Designing a nanobody against the sulfur carrier protein ThiS

A surface that mixes greasy side chains with acidic and basic ones poses a chemical problem. Covering nonpolar groups is usually favorable, but stripping water from the charges beside them has a cost. The strands and loops of this site on ThiS, a sulfur carrier protein from Eubacteriales, present just such a mixture.

The target sequence is: MNIVLNGKELILAEGMSIENLIEQRGLRPDTIIVEHNLQVVKRERWSSILLKENDQLEILRFVGGG

The binder is a nanobody of 122 residues, which starts as: EVQLVESGGGLVQPGGSLTLSCAASGSISSFKVTAWYRQAPGKKRELVAGILRSDYPFYMDSVKGRFTISRDNAKNSVYLQMNSLRAEDTAVYYCAAGSGSSEEIEEVWDYWGQGTLVTVSS

The two are predicted to dock like this:
Amino acid sequence: MNIVLNGKELILAEGMSIENLIEQRGLRPDTIIVEHNLQVVKRERWSSILLKENDQLEILRFVGGG
Amino acid sequence: EVQLVESGGGLVQPGGSLTLSCAASGSISSFKVTAWYRQAPGKKRELVAGILRSDYPFYMDSVKGRFTISRDNAKNSVYLQMNSLRAEDTAVYYCAAGSGSSEEIEEVWDYWGQGTLVTVSS
Repeated sequence: MNIVLNGKELILAEGMSIENLIEQRGLRPDTIIVEHNLQVVKRERWSSILLKENDQLEILRFVGGG
Repeated sequence: EVQLVESGGGLVQPGGSLTLSCAASGSISSFKVTAWYRQAPGKKRELVAGILRSDYPFYMDSVKGRFTISRDNAKNSVYLQMNSLRAEDTAVYYCAAGSGSSEEIEEVWDYWGQGTLVTVSS
């Protein structure tokens, strides 16, 4: 399936959750904010949200300070 | 091309309040996130609070309930209302704005202000 991540198209396996994508990318959950189709989704919901064709996902990372 | 200018810093007693302002020379609404950082002497710069373009606010744990971030798009400004100030809040406060656009999910910050000093002292 094809999604848009941070403005770029990405091809994913069918049945991937937001949590699966975050784990695949090696991201630390406490350092990011995720928006799914223009809505902030909290960490508790990531495993229950399955990505679908043409979903828009924004992942913003805040680990740096300098 | 975008400049961020902080103001509102100063000397305040413990328990007091200050409002910091961050004015942008361009459209603040073009950024995905705007945030306040602070740096105390001898410490690393740390995130204090931020606000997404969608108006979703977020805070570090030590300031939750004391600080409130807000944005006024018409004035191209972001504000940090700081209440119940403590000596440990003494720092230079910086405004930052960014969009982060890589699928590698790099740090989002494109622009930083020059900072405004907040001193909490009796």

All structures and outcomes here are computed rather than measured, with each mutation's effect inferred from how a predictive model rates the interface. Numbering runs sequentially along each chain and follows no antibody scheme. Every mutation is in the binder, whose variable loops are CDR1, CDR2 and CDR3. Each step modifies the incumbent, the best design so far. The first incumbent is the starting design, which the model cannot place on the target with confidence.

1. How does changing glutamate 103 to leucine, in CDR3, compare with the incumbent in predicted affinity? It falls short. Neither design has a reliable pose, so contacts cannot explain the loss, and the starting design stays.

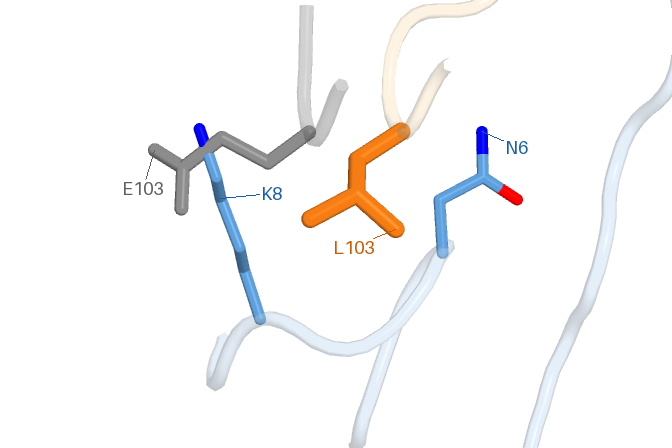
Glutamate 103 to leucine is overlaid near the target's Asn6 and Lys8, with the old side chain gray, the new one orange and target residues blue. Each close-up shows one of several predicted models, with close polar atoms joined by dashes; the text counts only contacts that most of the models share.

2. Does phenylalanine 58 to methionine, in CDR2, improve predicted binding? No, it makes it worse, and it is dropped. A flexible chain replaces an aromatic ring, but the placement is too uncertain to show why that matters.

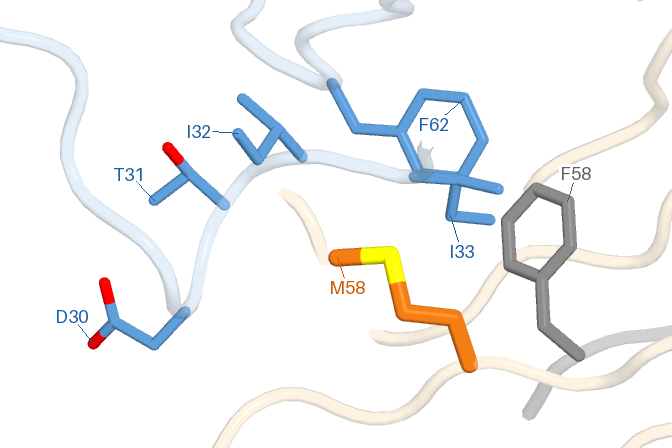
Phenylalanine 58 to methionine is shown with the target's Thr31, Ile33 and Phe62.

3. Does tyrosine 56 to aspartate, also in CDR2, enhance modelled binding? No, it reduces it. There is still no trustworthy interface to interpret, and the tyrosine stays.

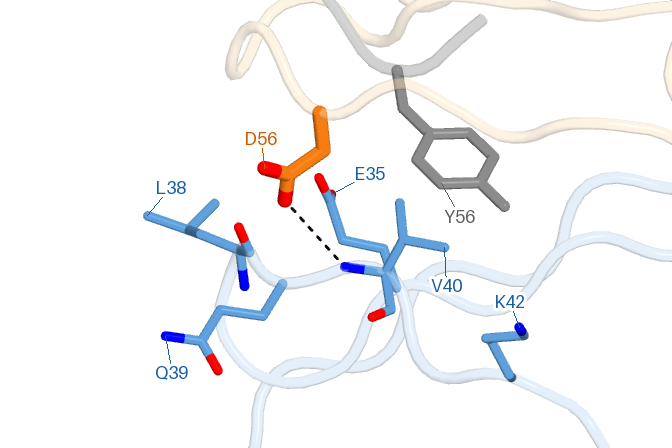
Tyrosine 56 to aspartate is shown with the target's Glu35, Val40 and Lys42.

4. How does a CDR3 variant combining serine 99 to threonine, isoleucine 105 to phenylalanine and glutamate 107 to aspartate compare with the incumbent? It matches it closely in predicted affinity and is not adopted. The pose remains unresolved, and the mutations could be individually neutral or could offset one another.

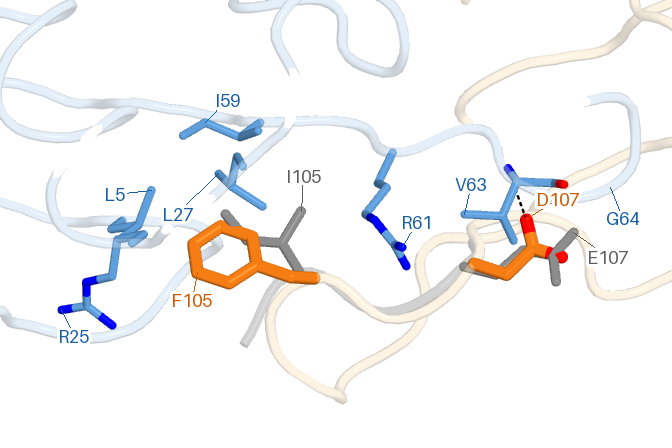
Isoleucine 105 to phenylalanine and glutamate 107 to aspartate are shown with the target's Arg25, Leu27, Ile59 and Arg61.

5. Does lysine 32 to arginine, in CDR1, improve predicted binding? Yes, greatly, and the variant becomes the incumbent. The binder now has a well-defined pose, in which its Arg32 forms a salt bridge with the target's Glu58, rests against that residue and Asn6, and hydrogen bonds to Asn6 and the backbone of Ile59. Since lysine is also positive, the gain probably comes from arginine's broad, flat guanidinium group, which can donate hydrogen bonds in several directions.

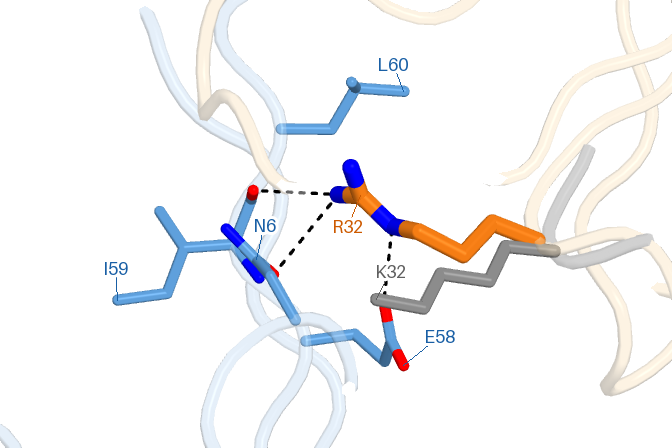
Lysine 32 to arginine is overlaid beside the target's Asn6, Glu58 and Ile59.

6. The binder's Tyr56 lies against the target's Ile33 and Val40 and hydrogen bonds to its Lys42. Does tyrosine 56 to methionine enhance modelled binding? No, it reduces it sharply and is discarded. The pose becomes uncertain. Methionine, like aspartate earlier, lacks the hydroxyl-tipped ring that seems to suit this nonpolar patch with a charged edge.

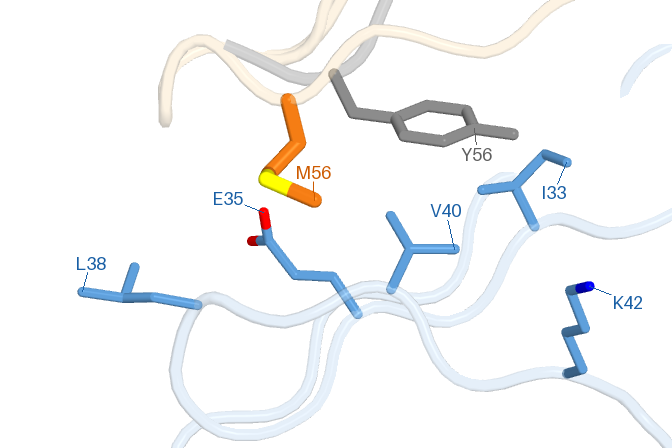
Tyrosine 56 to methionine is shown with the target's Ile33, Val40 and Lys42.

7. The binder's Ile105 sits on the target's Leu60 and Phe62. How does isoleucine 105 to arginine compare with the incumbent? It falls far short in predicted affinity, so isoleucine stays. The model can no longer place the binder reliably, plausibly because a long, charged chain fits poorly against these hydrophobic residues.

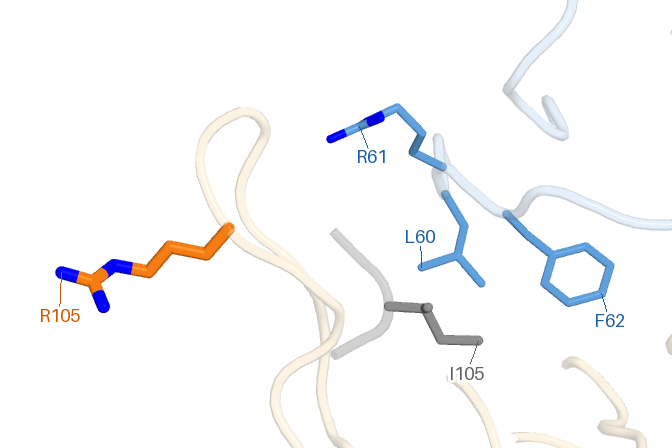
Isoleucine 105 to arginine is overlaid beside the target's Leu60, Arg61 and Phe62.

8. The binder's Glu103 forms a salt bridge with the target's Arg25, touches its Leu27 and Ile59, and shares a backbone hydrogen bond with its Arg61. Does glutamate 103 to lysine improve predicted binding? No, it makes it much worse and is dropped. No dependable pose remains. Reversing the charge probably turns attraction to the target's Arg25 into repulsion.

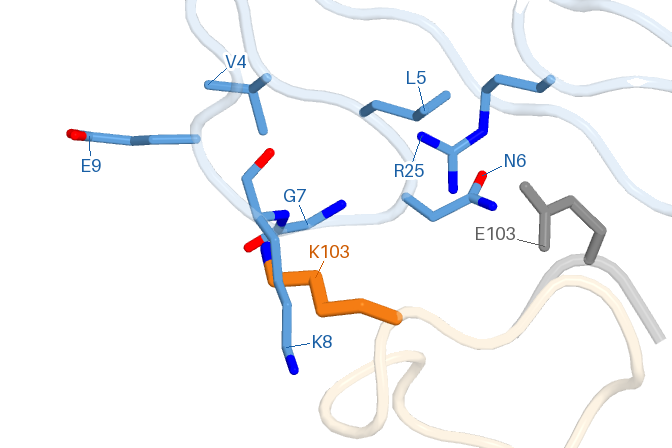
Glutamate 103 to lysine is overlaid near the target's Asn6, Lys8, Glu9 and Arg25.

9. The binder's Tyr59, in CDR2, only grazes the target's Phe62 and Gly65. Does tyrosine 59 to arginine enhance modelled binding? No, it is essentially unaltered, and the incumbent stands. The arginine finds no lasting partner on the target, which suggests that this position is peripheral.

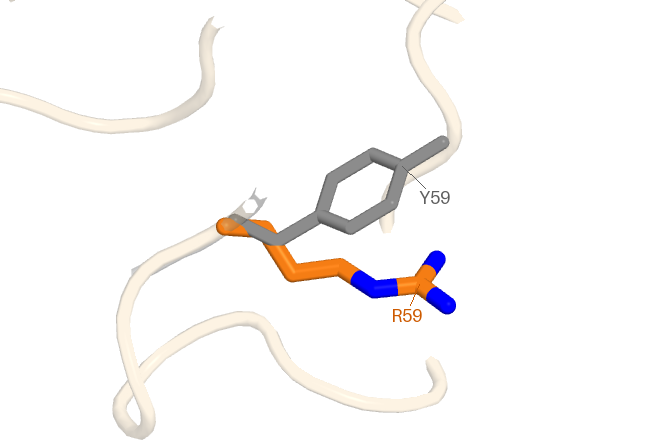
Tyrosine 59 to arginine is shown with no target residue near enough to draw.

10. The binder's Ser54, in CDR2, hydrogen bonds to the target's Glu35. How does serine 54 to glycine compare with the incumbent? Its predicted affinity is far lower, and it is set aside. Confidence in the pose is lost. Glycine leaves no side chain to meet the target's Glu35 and may also loosen the loop.

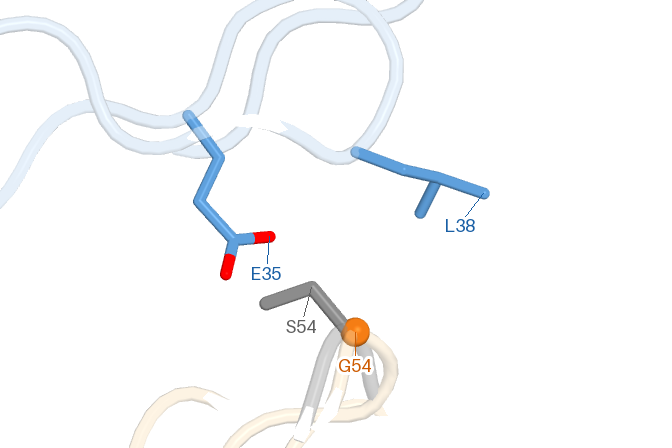
Serine 54 to glycine is overlaid beside the target's Glu35 and Leu38.

11. In CDR3, Glu103 pairs with the target's Arg25, Glu104 leans on and pairs with the target's Arg61, and Trp109 makes no consistent contact. Does combining glutamate 103 to leucine, glutamate 104 to aspartate and tryptophan 109 to methionine improve predicted binding? Yes, and all three are carried forward. Leu103 gives up the salt bridge but nestles against the target's Leu27, Ile59 and Arg61, keeping the backbone hydrogen bond. Asp104 retains the salt bridge to Arg61, and Met109 has no regular partner. Elsewhere, the binder's Arg32 loses its packing against the target's Asn6 and Glu58, and its Ser101 loses a backbone hydrogen bond to Asn6. Nonpolar contact at 103 may outweigh these losses, but this step cannot assign the credit.

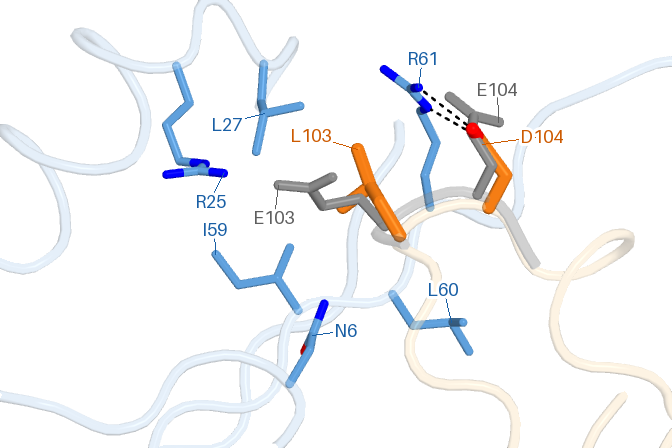
Glutamate 103 to leucine and glutamate 104 to aspartate are shown with the target's Arg25, Leu27, Ile59 and Arg61.

12. The binder's Leu103 now touches the target's Leu27, Ile59 and Arg61. Does leucine 103 to glutamate enhance modelled binding? No, it reduces it, so leucine stays. Glutamate regains the salt bridge to Arg25 but no longer packs against Ile59 or Arg61, while the binder's Arg32 and Ser101 gain contact with the target's Asn6 and Lys8, respectively. This reversal isolates position 103 and suggests that nonpolar packing is worth more there than the charge pair. The same leucine does harm in step 1, so its benefit appears to depend on the rest of the binder, perhaps on Arg32 establishing the pose.

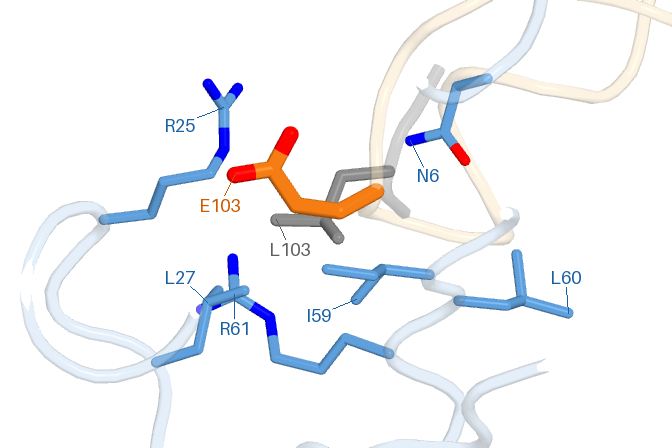
Leucine 103 to glutamate is shown with the target's Arg25, Leu27, Ile59 and Arg61.

13. The binder's Leu103 and Asp104 both meet the target's Arg61, the latter through a salt bridge. How does leucine 103 to glutamate together with aspartate 104 to glutamate compare with the incumbent? It falls short in predicted affinity and is not kept. The glutamates pair with the target's Arg25 and Arg61, respectively, while the binder's Tyr56 loses contact with the target's Ile33. Removing leucine is the likely cause again, and the longer acid at 104 does not make up for it.

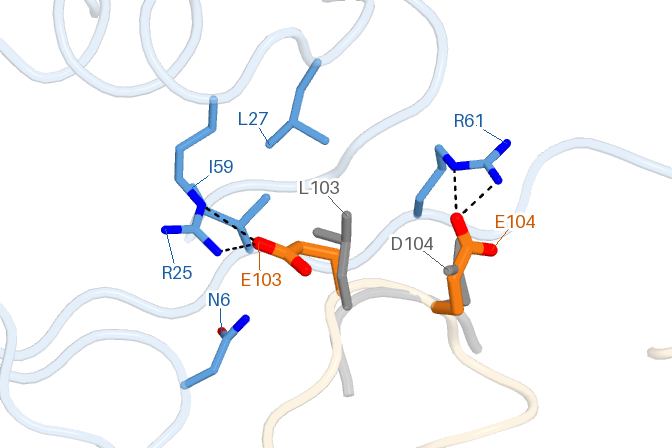
Leucine 103 to glutamate and aspartate 104 to glutamate are shown with the target's Arg25, Leu27, Ile59 and Arg61.

14. The binder's Ile105 rests on the target's Leu60 and Phe62 and hydrogen bonds, backbone to backbone, with its Arg61. Does isoleucine 105 to tyrosine improve predicted binding? No, it makes it far worse and is discarded. As with arginine, the pose becomes unreliable, suggesting that this spot needs a compact nonpolar side chain. Phenylalanine in step 4 says little against that, since it comes with other mutations and there is no settled pose to disturb.

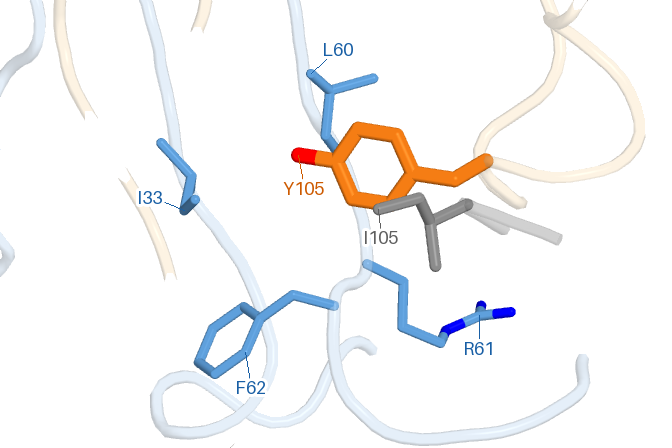
Isoleucine 105 to tyrosine is shown with the target's Ile33, Leu60, Arg61 and Phe62.

15. The binder's Ser101, in CDR3, just brushes the target's Asn6 and Lys8. Does serine 101 to arginine enhance modelled binding? Yes, it does, and the variant becomes the incumbent. Arg101 forms a salt bridge with the target's Glu58, also a partner of the binder's Arg32. Its length and charge probably let it engage an acid that serine cannot reach.

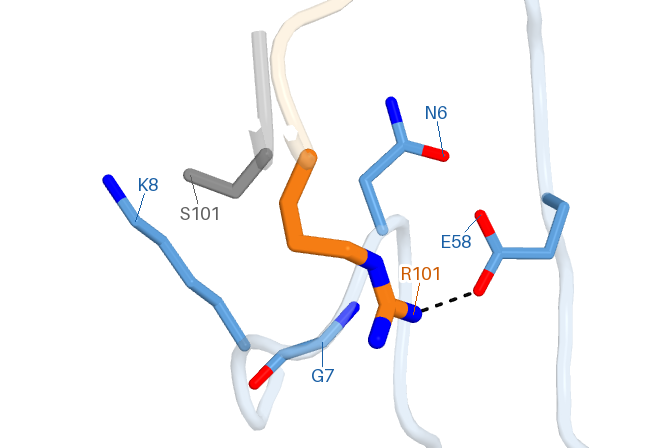
Serine 101 to arginine is shown with the target's Asn6, Lys8 and Glu58.

16. The binder's Ser54 now makes only slight contact with the target's Glu35 and Val40, as does its Ser102 with the target's Asn6 and Ile59. How does serine 54 to isoleucine together with serine 102 to glutamate compare with the incumbent? It outperforms it in predicted affinity, and both mutations are kept. Ile54 presses against Glu35, while Glu102 remains as marginal as the serine it replaces. A fuller side chain at 54 is a plausible reason, consistent with the glycine result, but neither mutation is tested alone.

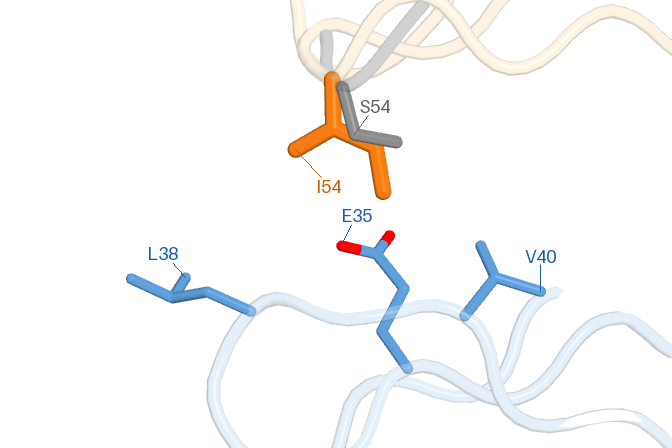
Serine 54 to isoleucine is shown with the target's Glu35, Leu38 and Val40.

17. The binder's Arg32 and Arg101 both pair with the target's Glu58, and they also reach its Ile59 backbone and Asn6, respectively. Does arginine 32 to histidine together with arginine 101 to serine improve predicted binding? No, it makes it worse, and the arginines stay. His32 hydrogen bonds to the target's Glu35 and Ser101 touches Asn6, but neither pairs with Glu58. Leaving that acid without these partners probably explains the loss. Step 15 already favors arginine over serine at 101, so histidine's own share is unclear.

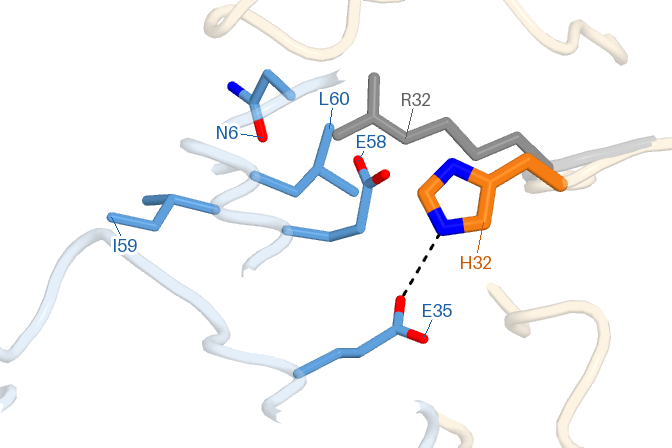
Arginine 32 to histidine is shown with the target's Asn6, Glu35, Glu58 and Ile59.

18. The binder's Leu103 lies against the target's Ile59 and Arg61 and shares a backbone hydrogen bond with the latter. Does leucine 103 to proline enhance modelled binding? No, it reduces it greatly and is dropped. The backbone bond survives, and the binder's Val33 gains contact with the target's Leu60, but the packing at 103 disappears. Proline's ring probably cannot reach as far as leucine and may also constrain the loop unfavorably.

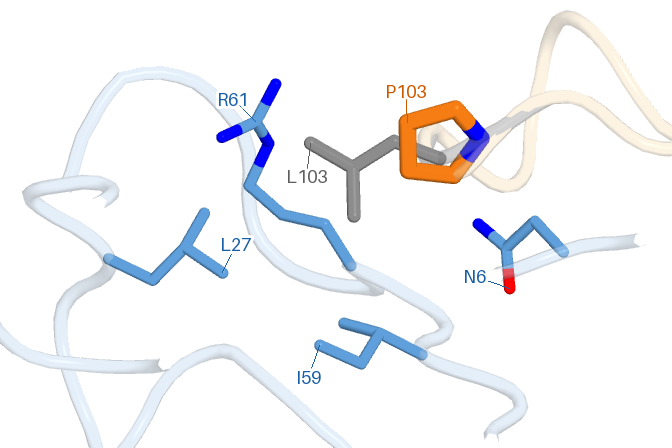
Leucine 103 to proline is shown with the target's Leu27, Ile59 and Arg61.

The best design overall comes from step 16. It differs from the start by Arg32, Ile54, Arg101, Glu102, Leu103, Asp104 and Met109, has a confidently modelled interface, and is predicted to bind far better.

Its sequence is: EVQLVESGGGLVQPGGSLTLSCAASGSISSFRVTAWYRQAPGKKRELVAGILRIDYPFYMDSVKGRFTISRDNAKNSVYLQMNSLRAEDTAVYYCAAGSGRELDIEEVMDYWGQGTLVTVSS

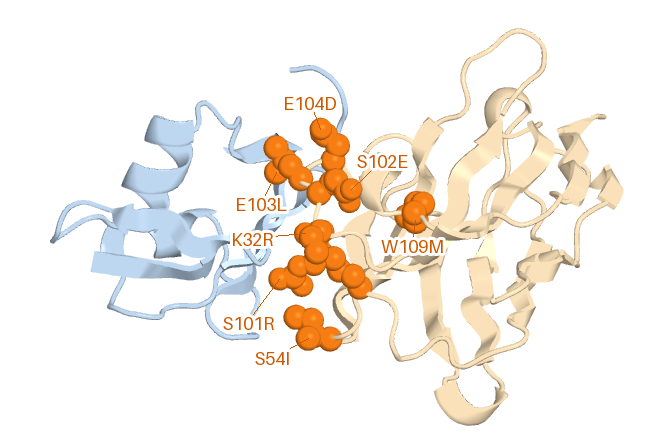
The final complex is shown with the target pale blue, the binder pale orange and the side chains that differ from the start as orange spheres.

The predictions favor a binder that engages the target's stretch from Glu58 to Phe62. Arginines at binder positions 32 and 101 meet Glu58, and lysine is a poor substitute at 32. Leucine at 103 and isoleucine at 105 cover the target's Ile59 to Phe62 while their backbones hydrogen bond to its Arg61, which also pairs with an acid at 104.

Alongside, the predictions favor tyrosine at 56 over the target's Ile33 and Val40 and, less certainly, isoleucine at 54 against its Glu35. The binder's Leu52 also meets Glu35, and its Phe58 and framework residues Leu47 and Met60 gather around the target's Phe62. Binder positions 59, 102 and 109 make little direct contact.

Once this pose is established, the predictions argue against glycine at 54, methionine at 56, arginine or tyrosine at 105, and removing the arginines that face Glu58. At 103 they strongly disfavor lysine and proline, and even glutamate, with its salt bridge, ranks below a well-packed leucine.